# Fitting a nanobody to a DUF1579 domain-containing protein

How should a binder meet a surface that mixes aromatic rings, charged side chains and the bare backbone of glycine? Rings offer nonpolar contact, while buried charges and peptide groups need partners to replace the water they lose. A site on a DUF1579 domain-containing protein from a Calditrichota bacterium posed this problem to a nanobody.

Target: MKNLLILLTLIPVFCFAQNKRLSIFDNLVGKTWVAEGVWQNGNPFKQEKTFEYSLDSTIVIANTLGFIDKTQTKFGKRNFGIRQYDKNSDSIRFWEFDVFGGLNTGTVLAEGKNLFYQYEYGGMQLTNMWEFVNDSIYNFKVGIRKNGRWAKLFLNTKFISSE

Starting nanobody: QVQLVESGGGSVQAGGSLRLSCAASGTTYGLFAMGWFRQAPGKEREGVAALMTDFSVPYYADSVKGRFTVSLDNAKNTVYLQMNSLKPEDTALYYCAAEVHPSKPPLSAKDFSYWGQGTQVTVSA

Backbone model:
Amino acid sequence: MKNLLILLTLIPVFCFAQNKRLSIFDNLVGKTWVAEGVWQNGNPFKQEKTFEYSLDSTIVIANTLGFIDKTQTKFGKRNFGIRQYDKNSDSIRFWEFDVFGGLNTGTVLAEGKNLFYQYEYGGMQLTNMWEFVNDSIYNFKVGIRKNGRWAKLFLNTKFISSE
Amino acid sequence: QVQLVESGGGSVQAGGSLRLSCAASGTTYGLFAMGWFRQAPGKEREGVAALMTDFSVPYYADSVKGRFTVSLDNAKNTVYLQMNSLKPEDTALYYCAAEVHPSKPPLSAKDFSYWGQGTQVTVSA
Repeated sequence: MKNLLILLTLIPVFCFAQNKRLSIFDNLVGKTWVAEGVWQNGNPFKQEKTFEYSLDSTIVIANTLGFIDKTQTKFGKRNFGIRQYDKNSDSIRFWEFDVFGGLNTGTVLAEGKNLFYQYEYGGMQLTNMWEFVNDSIYNFKVGIRKNGRWAKLFLNTKFISSE
Repeated sequence: QVQLVESGGGSVQAGGSLRLSCAASGTTYGLFAMGWFRQAPGKEREGVAALMTDFSVPYYADSVKGRFTVSLDNAKNTVYLQMNSLKPEDTALYYCAAEVHPSKPPLSAKDFSYWGQGTQVTVSA
């Protein structure tokens, strides 16, 4: 029965094709994450984020609703992001496109259940930290982080899952 | 479409002060860097001061540190340049500039896509 043996061998191959390096996103995927806060300069921050695996789990797609105008009076599609493991650099890379035609790129590091997005922005080396609290809550911090400490903090809020 | 309108230029004696304003208007563009450049006759355009608008982080050329202050009024979408202790060497045409996502410290002209028409500053000895 060659057809039965072919079916059995295909099942493990499909499971093996998943990128285990992206499993650090497992708790984020399939949930709607909502945050509200205030930037250091007084500007409001409000975002809704979703994450999904795509292309046989070789990427994570991130969709963000947020303020889409500078006056912060309209709420809509704010960002589209991609996370992908880069074998050559042995790192997770990200691309974050925004509604204003901008593109931010960098790396994602994991330390335990915490995620650190590291990127250059206006000549600053910035970190967006997702600090795990539980399956439904991350502390979310944006700033300049050096030697495991915040030299400057621009945003300190929480993402909460609505289930 | 982004429009940048400068104002506040003029003539002063050395040691005087001036305040430049740059009002940004336009549709839905997010301007994440705004700043000031200047060009004296026979010289290259140079960065003077700039601001990352979402964090209000200022950047200054060494020649103006301690004398000039860049600031942002979020409600008016207006960036200011307070120029104190003015010197004859500060005489130039001053341009406002803006950009969505600068990749570098925002004092390089090539990193800015939107420009005003300029306002003249003249400092007499």

All structures and effects on binding were computed with a model, not measured. Each variant was compared with its parent sequence, the best design up to that point. Numbering runs sequentially along each chain rather than following an antibody scheme.

## Variant 1: M to L at position 52, D to A at position 111

Predicted affinity was higher with this pair, and both mutations were kept. In the binder's CDR2 loop, M52 had rested against target Y121 and G122, whereas leucine met G122 and M124. Binder position 111, in CDR3, made no lasting contact with either side chain. A better fit for the branched leucine was plausible, but neither mutation was tested alone. The gain came despite lost hydrogen bonds from binder T53 and H101 to target N41 and D98, respectively.

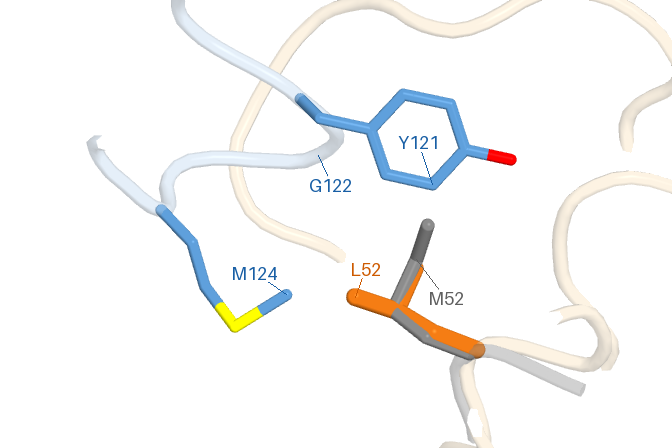
M to L at position 52, with the old side chain in gray, the new one in orange, and target Y121, G122 and M124 in blue. Only one of the repeated predictions is pictured each time, with dashes for its possible hydrogen bonds; the discussion ignores those that don't recur across predictions.

## Variant 2: P to G at position 102, P to F at position 106

Replacing these CDR3 prolines caused a large predicted loss, so the parent sequence stayed. Binder P102 had lain against target Y121, and P106 had grazed G122. The mutant could not be placed reliably on the target. Proline restricts backbone motion, so the loop may have lost a useful shape.

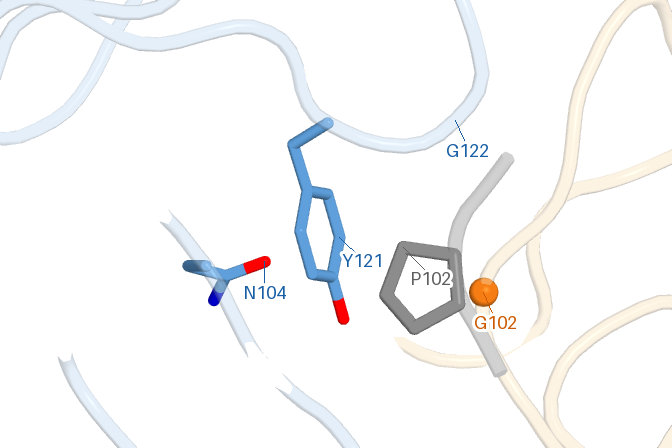
P to G at position 102, near target N104, Y121 and G122.

## Variant 3: F to L at position 55

The modelled interaction got stronger with this CDR2 mutation, which was carried forward. Binder F55 had spanned a hydrophobic patch of target W39, Y121, M124, L126 and F154, of which leucine touched only W39, Y121 and F154.

Meanwhile, binder V100 met target F100, H101 regained its bond to target D98, and S103 formed a backbone hydrogen bond with target G123. The smaller side chain may have let CDR3 settle more comfortably.

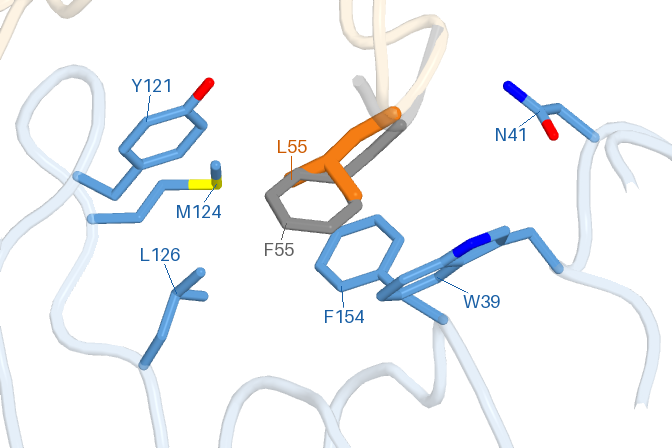
F to L at position 55, among target W39, Y121, M124, L126 and F154.

## Variant 4: L to Y at position 52, P to H at position 102

This variant was far inferior by the score and was dropped. Binder L52 had sat against target Y121 and G122, while the P102 backbone had hydrogen-bonded to G122. Two bulky rings might have crowded that stretch, but no dependable binding arrangement emerged to show it.

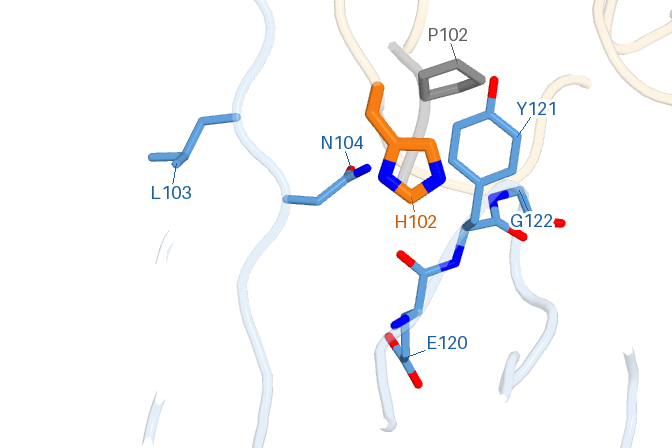
P to H at position 102, laid onto the parent's pose beside target N104, E120, Y121 and G122.

## Variant 5: Y to L at position 59, H to N at position 101

Predicted affinity was much lower, and neither mutation was kept. Binder Y59, in CDR2, had hydrogen-bonded to the target G122 backbone, and H101 had bonded to target D98 while touching G102. Leucine lacks tyrosine's hydroxyl, and asparagine has less reach than histidine. Either could have mattered, as the variant's placement was uncertain.

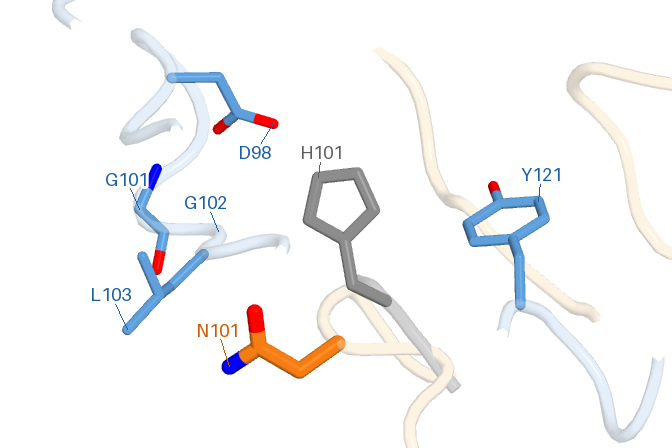
H to N at position 101, laid onto the parent's pose near target D98, G101 and G102.

## Variant 6: G to Q at position 30

This CDR1 mutation left predicted affinity essentially unchanged and was not adopted. Glycine had only brushed target K70 and F100, while glutamine lay against K70. The added contact brought no evident benefit by itself.

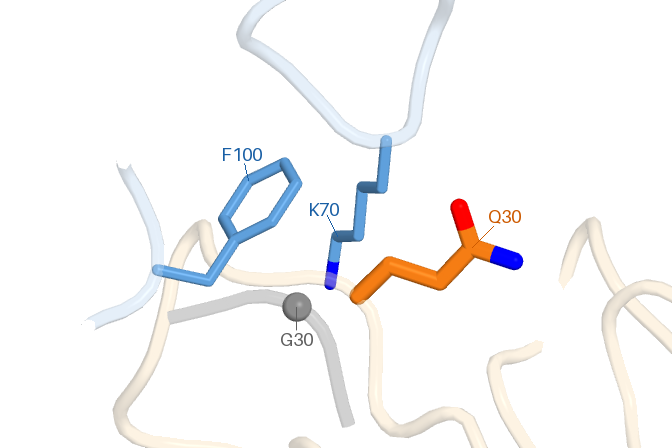
G to Q at position 30, beside target K70 and F100.

## Variant 7: Y to Q at position 59, S to D at position 103

The modelled interaction became far weaker, leaving the parent sequence in place. Binder Q59 lost tyrosine's hydrogen bond to target G122. Binder D103 gave up the backbone bond to target G123, instead touching W39 and forming a salt bridge with R78. The nanobody shifted, and its V100 and H101 lost their respective links to target F100 and D98. The new charge pair apparently could not compensate.

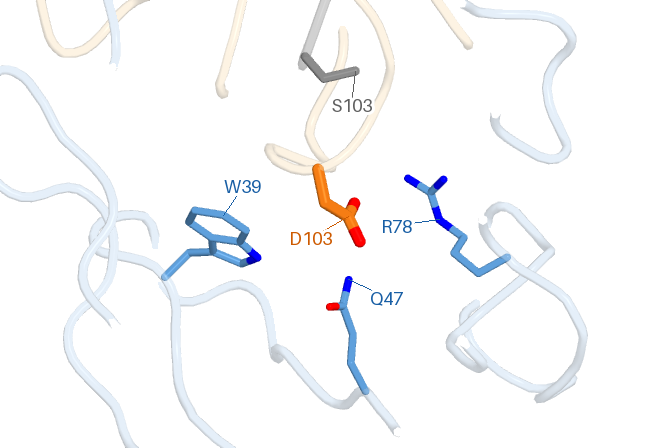
S to D at position 103, near target W39, Q47 and R78, with the old binder laid onto the new pose.

## Variant 8: P to K at position 102

Lysine here gave a predicted loss and was discarded. It formed a salt bridge with target D98 and touched Y121, but proline's backbone bond to G122 disappeared. So did the bonds from binder H101 to target D98 and from binder S103 to target G123. Lysine seemed to win its partner at the expense of the surrounding network.

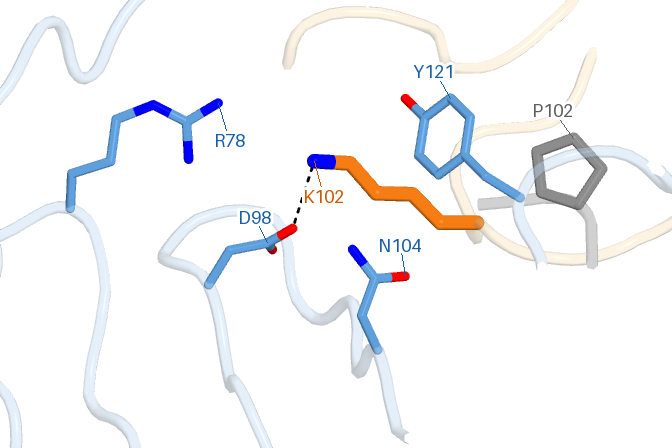
P to K at position 102, with target R78, D98, N104 and Y121.

## Variant 9: S to D at position 56, P to S at position 102

The pair was inferior by the score and was set aside. In CDR2, binder S56 had hydrogen-bonded to target N41, which aspartate scarcely reached. Binder S102 preserved the backbone bond to target G122, but neighbouring H101 lost its bond to D98, and binder F32 moved from target F100 to Y121 and G122. Either mutation could have been responsible.

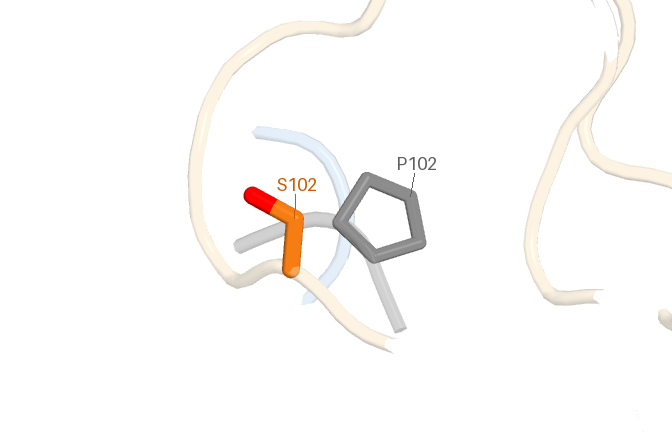
P to S at position 102, with no target residue close enough to be drawn.

## Variant 10: G to I at position 30, S to H at position 56

Together these lowered predicted affinity, so the parent sequence stood. Binder I30 made fuller contact with target K70 and F100 than glycine had. Binder H56 still touched target N41 but lacked serine's hydrogen bond, and H101 lost its bond to target D98. The missing polar interactions may have outweighed the extra nonpolar contact.

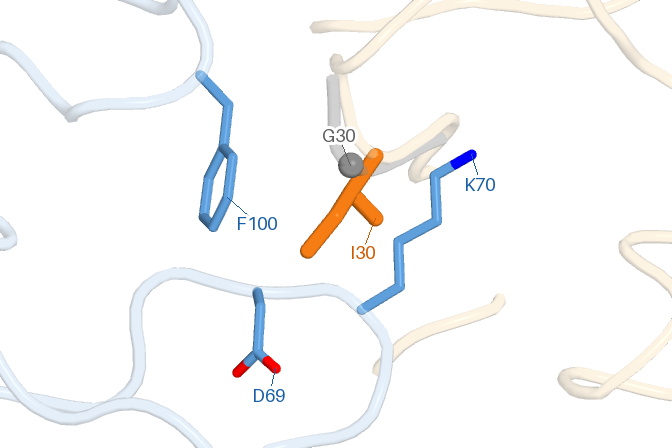
G to I at position 30, near target D69, K70 and F100.

## Variant 11: G to Q at position 30, V to F at position 100

This combination brought a predicted gain and became the parent sequence. Binder Q30 again lay against target K70, and the backbones of binder T27 and T28 now hydrogen-bonded to that lysine. Binder V100 had touched target F100, but its replacement made no consistent target contact.

Because glutamine alone had been neutral, the phenylalanine probably mattered, by itself or together with Q30. Its own contacts did not explain why.

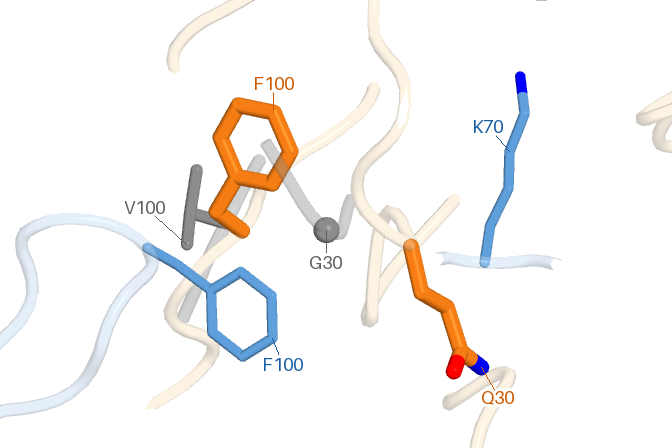
G to Q at position 30 and V to F at position 100, with target K70 and F100.

## Variant 12: P to S at position 106

Serine weakened the modelled interaction, and proline was retained. Binder P106 had nestled against target G122, which serine hardly touched, and binder P105 lost contact with target G123. The proline ring probably supplied both contact surface and stiffness to this part of CDR3.

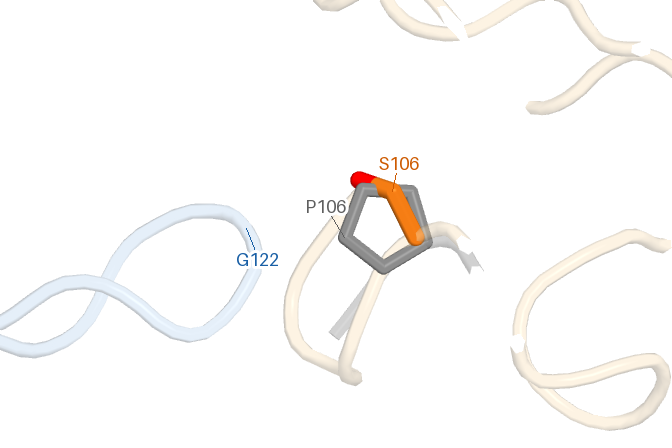
P to S at position 106, beside target G122.

## Variant 13: D to F at position 54, L to G at position 55

The result was a large predicted loss, and both CDR2 mutations were rejected. Binder F54 took over the hydrophobic patch around target W39 and F154, which G55 largely vacated. The backbone bond from position 54 to target N41 survived, but aspartate's hydrogen bond to target Y121 vanished, as did binder S56's contacts with N41. Filling the patch from the adjacent position apparently sacrificed the polar contacts around it.

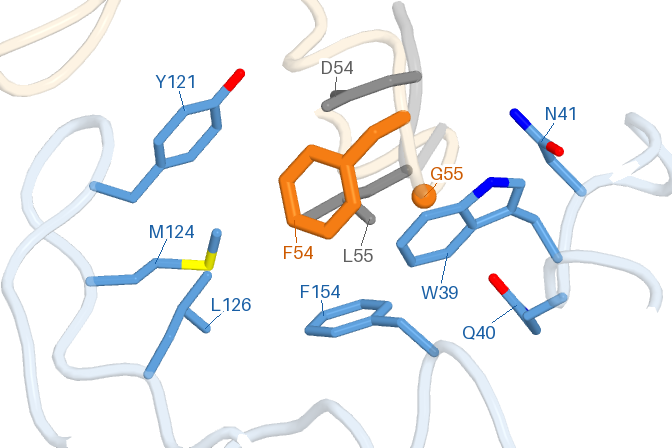
D to F at position 54 and L to G at position 55, among target W39, N41, Y121 and F154.

## Variant 14: T to A at position 28, Y to E at position 29

Predicted affinity fell with these CDR1 mutations, and neither was retained. Binder positions 27 and 28 lost their backbone bonds to target K70, although framework N77 gained a hydrogen bond to it. Binder Y29 had leaned on target F100, whereas glutamate only skimmed it. A carboxylate was probably a poor partner for that ring, though its effect was not isolated.

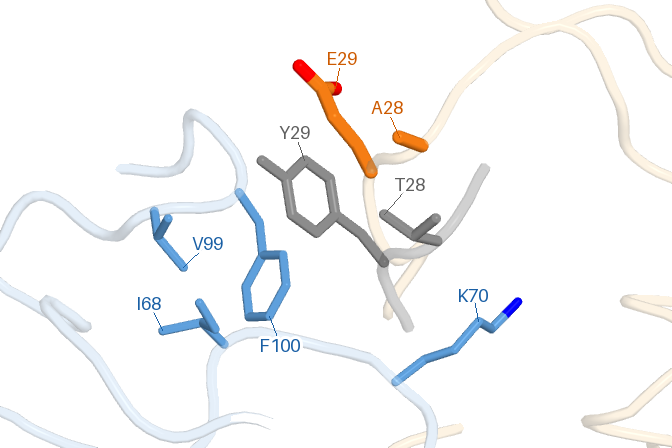
T to A at position 28 and Y to E at position 29, near target I68, K70, V99 and F100.

## Variant 15: Q to E at position 30, S to I at position 103

This variant was superior by the score, and both mutations were carried forward. Binder I103 kept serine's backbone bond to target G123, added one to G122, and rested against N104 and E120. Binder E30 touched target K70 as glutamine had, and binder Y29 reached target I68.

Isoleucine favors an extended backbone, which may have helped the pairing. Glutamate could have complemented the lysine's charge, although no salt bridge appeared. Their contributions could not be separated.

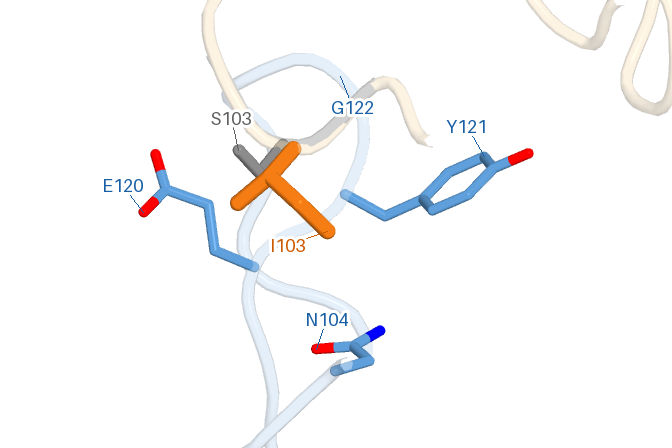
S to I at position 103, with target N104, E120, Y121 and G122.

## Variant 16: T to F at position 28, D to P at position 54

The modelled interaction got much weaker, and the pair was dropped. Binder F28 lost threonine's backbone bond to target K70. Binder P54 exchanged aspartate's bonds to target N41 and Y121 for a backbone bond to Q40 and simple contact with N41. The nanobody moved, taking its Y29 away from target I68 and V99. Disturbing two loops at once may have unseated it.

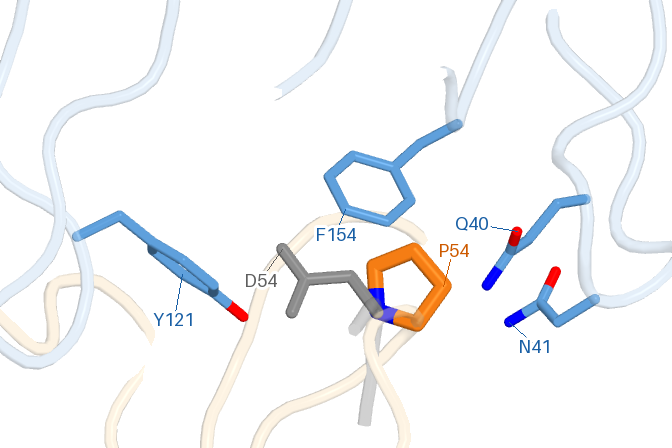
D to P at position 54, near target Q40, N41, Y121 and F154, with the old binder laid onto the new pose.

## The resulting design

Variant 15 was the best overall, with a confidently modelled interface and far higher predicted affinity than the start. Its new residues were E30, L52, L55, F100, I103 and A111.

Final nanobody: QVQLVESGGGSVQAGGSLRLSCAASGTTYELFAMGWFRQAPGKEREGVAALLTDLSVPYYADSVKGRFTVSLDNAKNTVYLQMNSLKPEDTALYYCAAEFHPIKPPLSAKAFSYWGQGTQVTVSA

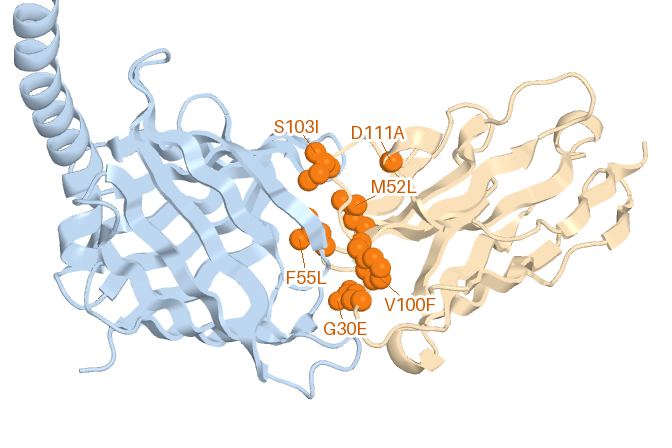
The final complex, with the target in pale blue, the binder in pale orange, and side chains that differ from the start as orange spheres.

## What this target wants from a binder

The predictions favored backbone pairing with target G122 and G123. Binder P102 and I103 provided it, supported by the Y59 hydroxyl and prolines at positions 105 and 106. Nearby, binder H101 hydrogen-bonded to target D98, although one improved variant lacked that bond.

At the target's W39, Y121 and F154 patch, the model preferred leucine to phenylalanine at binder position 55. Small polar neighbours, D54 and S56, bonded to target Y121 and N41, while L52 added aliphatic contact. Target F100 was met by the binder's aromatic Y29, F32 and F100, and target K70 by the CDR1 backbone and E30.

The predictions argued against replacing binder P102 or P106. Changes to T28, Y29, D54, S56, Y59 and H101 were also disfavored, though only tested in pairs. Above all, they discouraged adding a salt bridge or hydrophobic contact at the cost of the hydrogen bonds around it.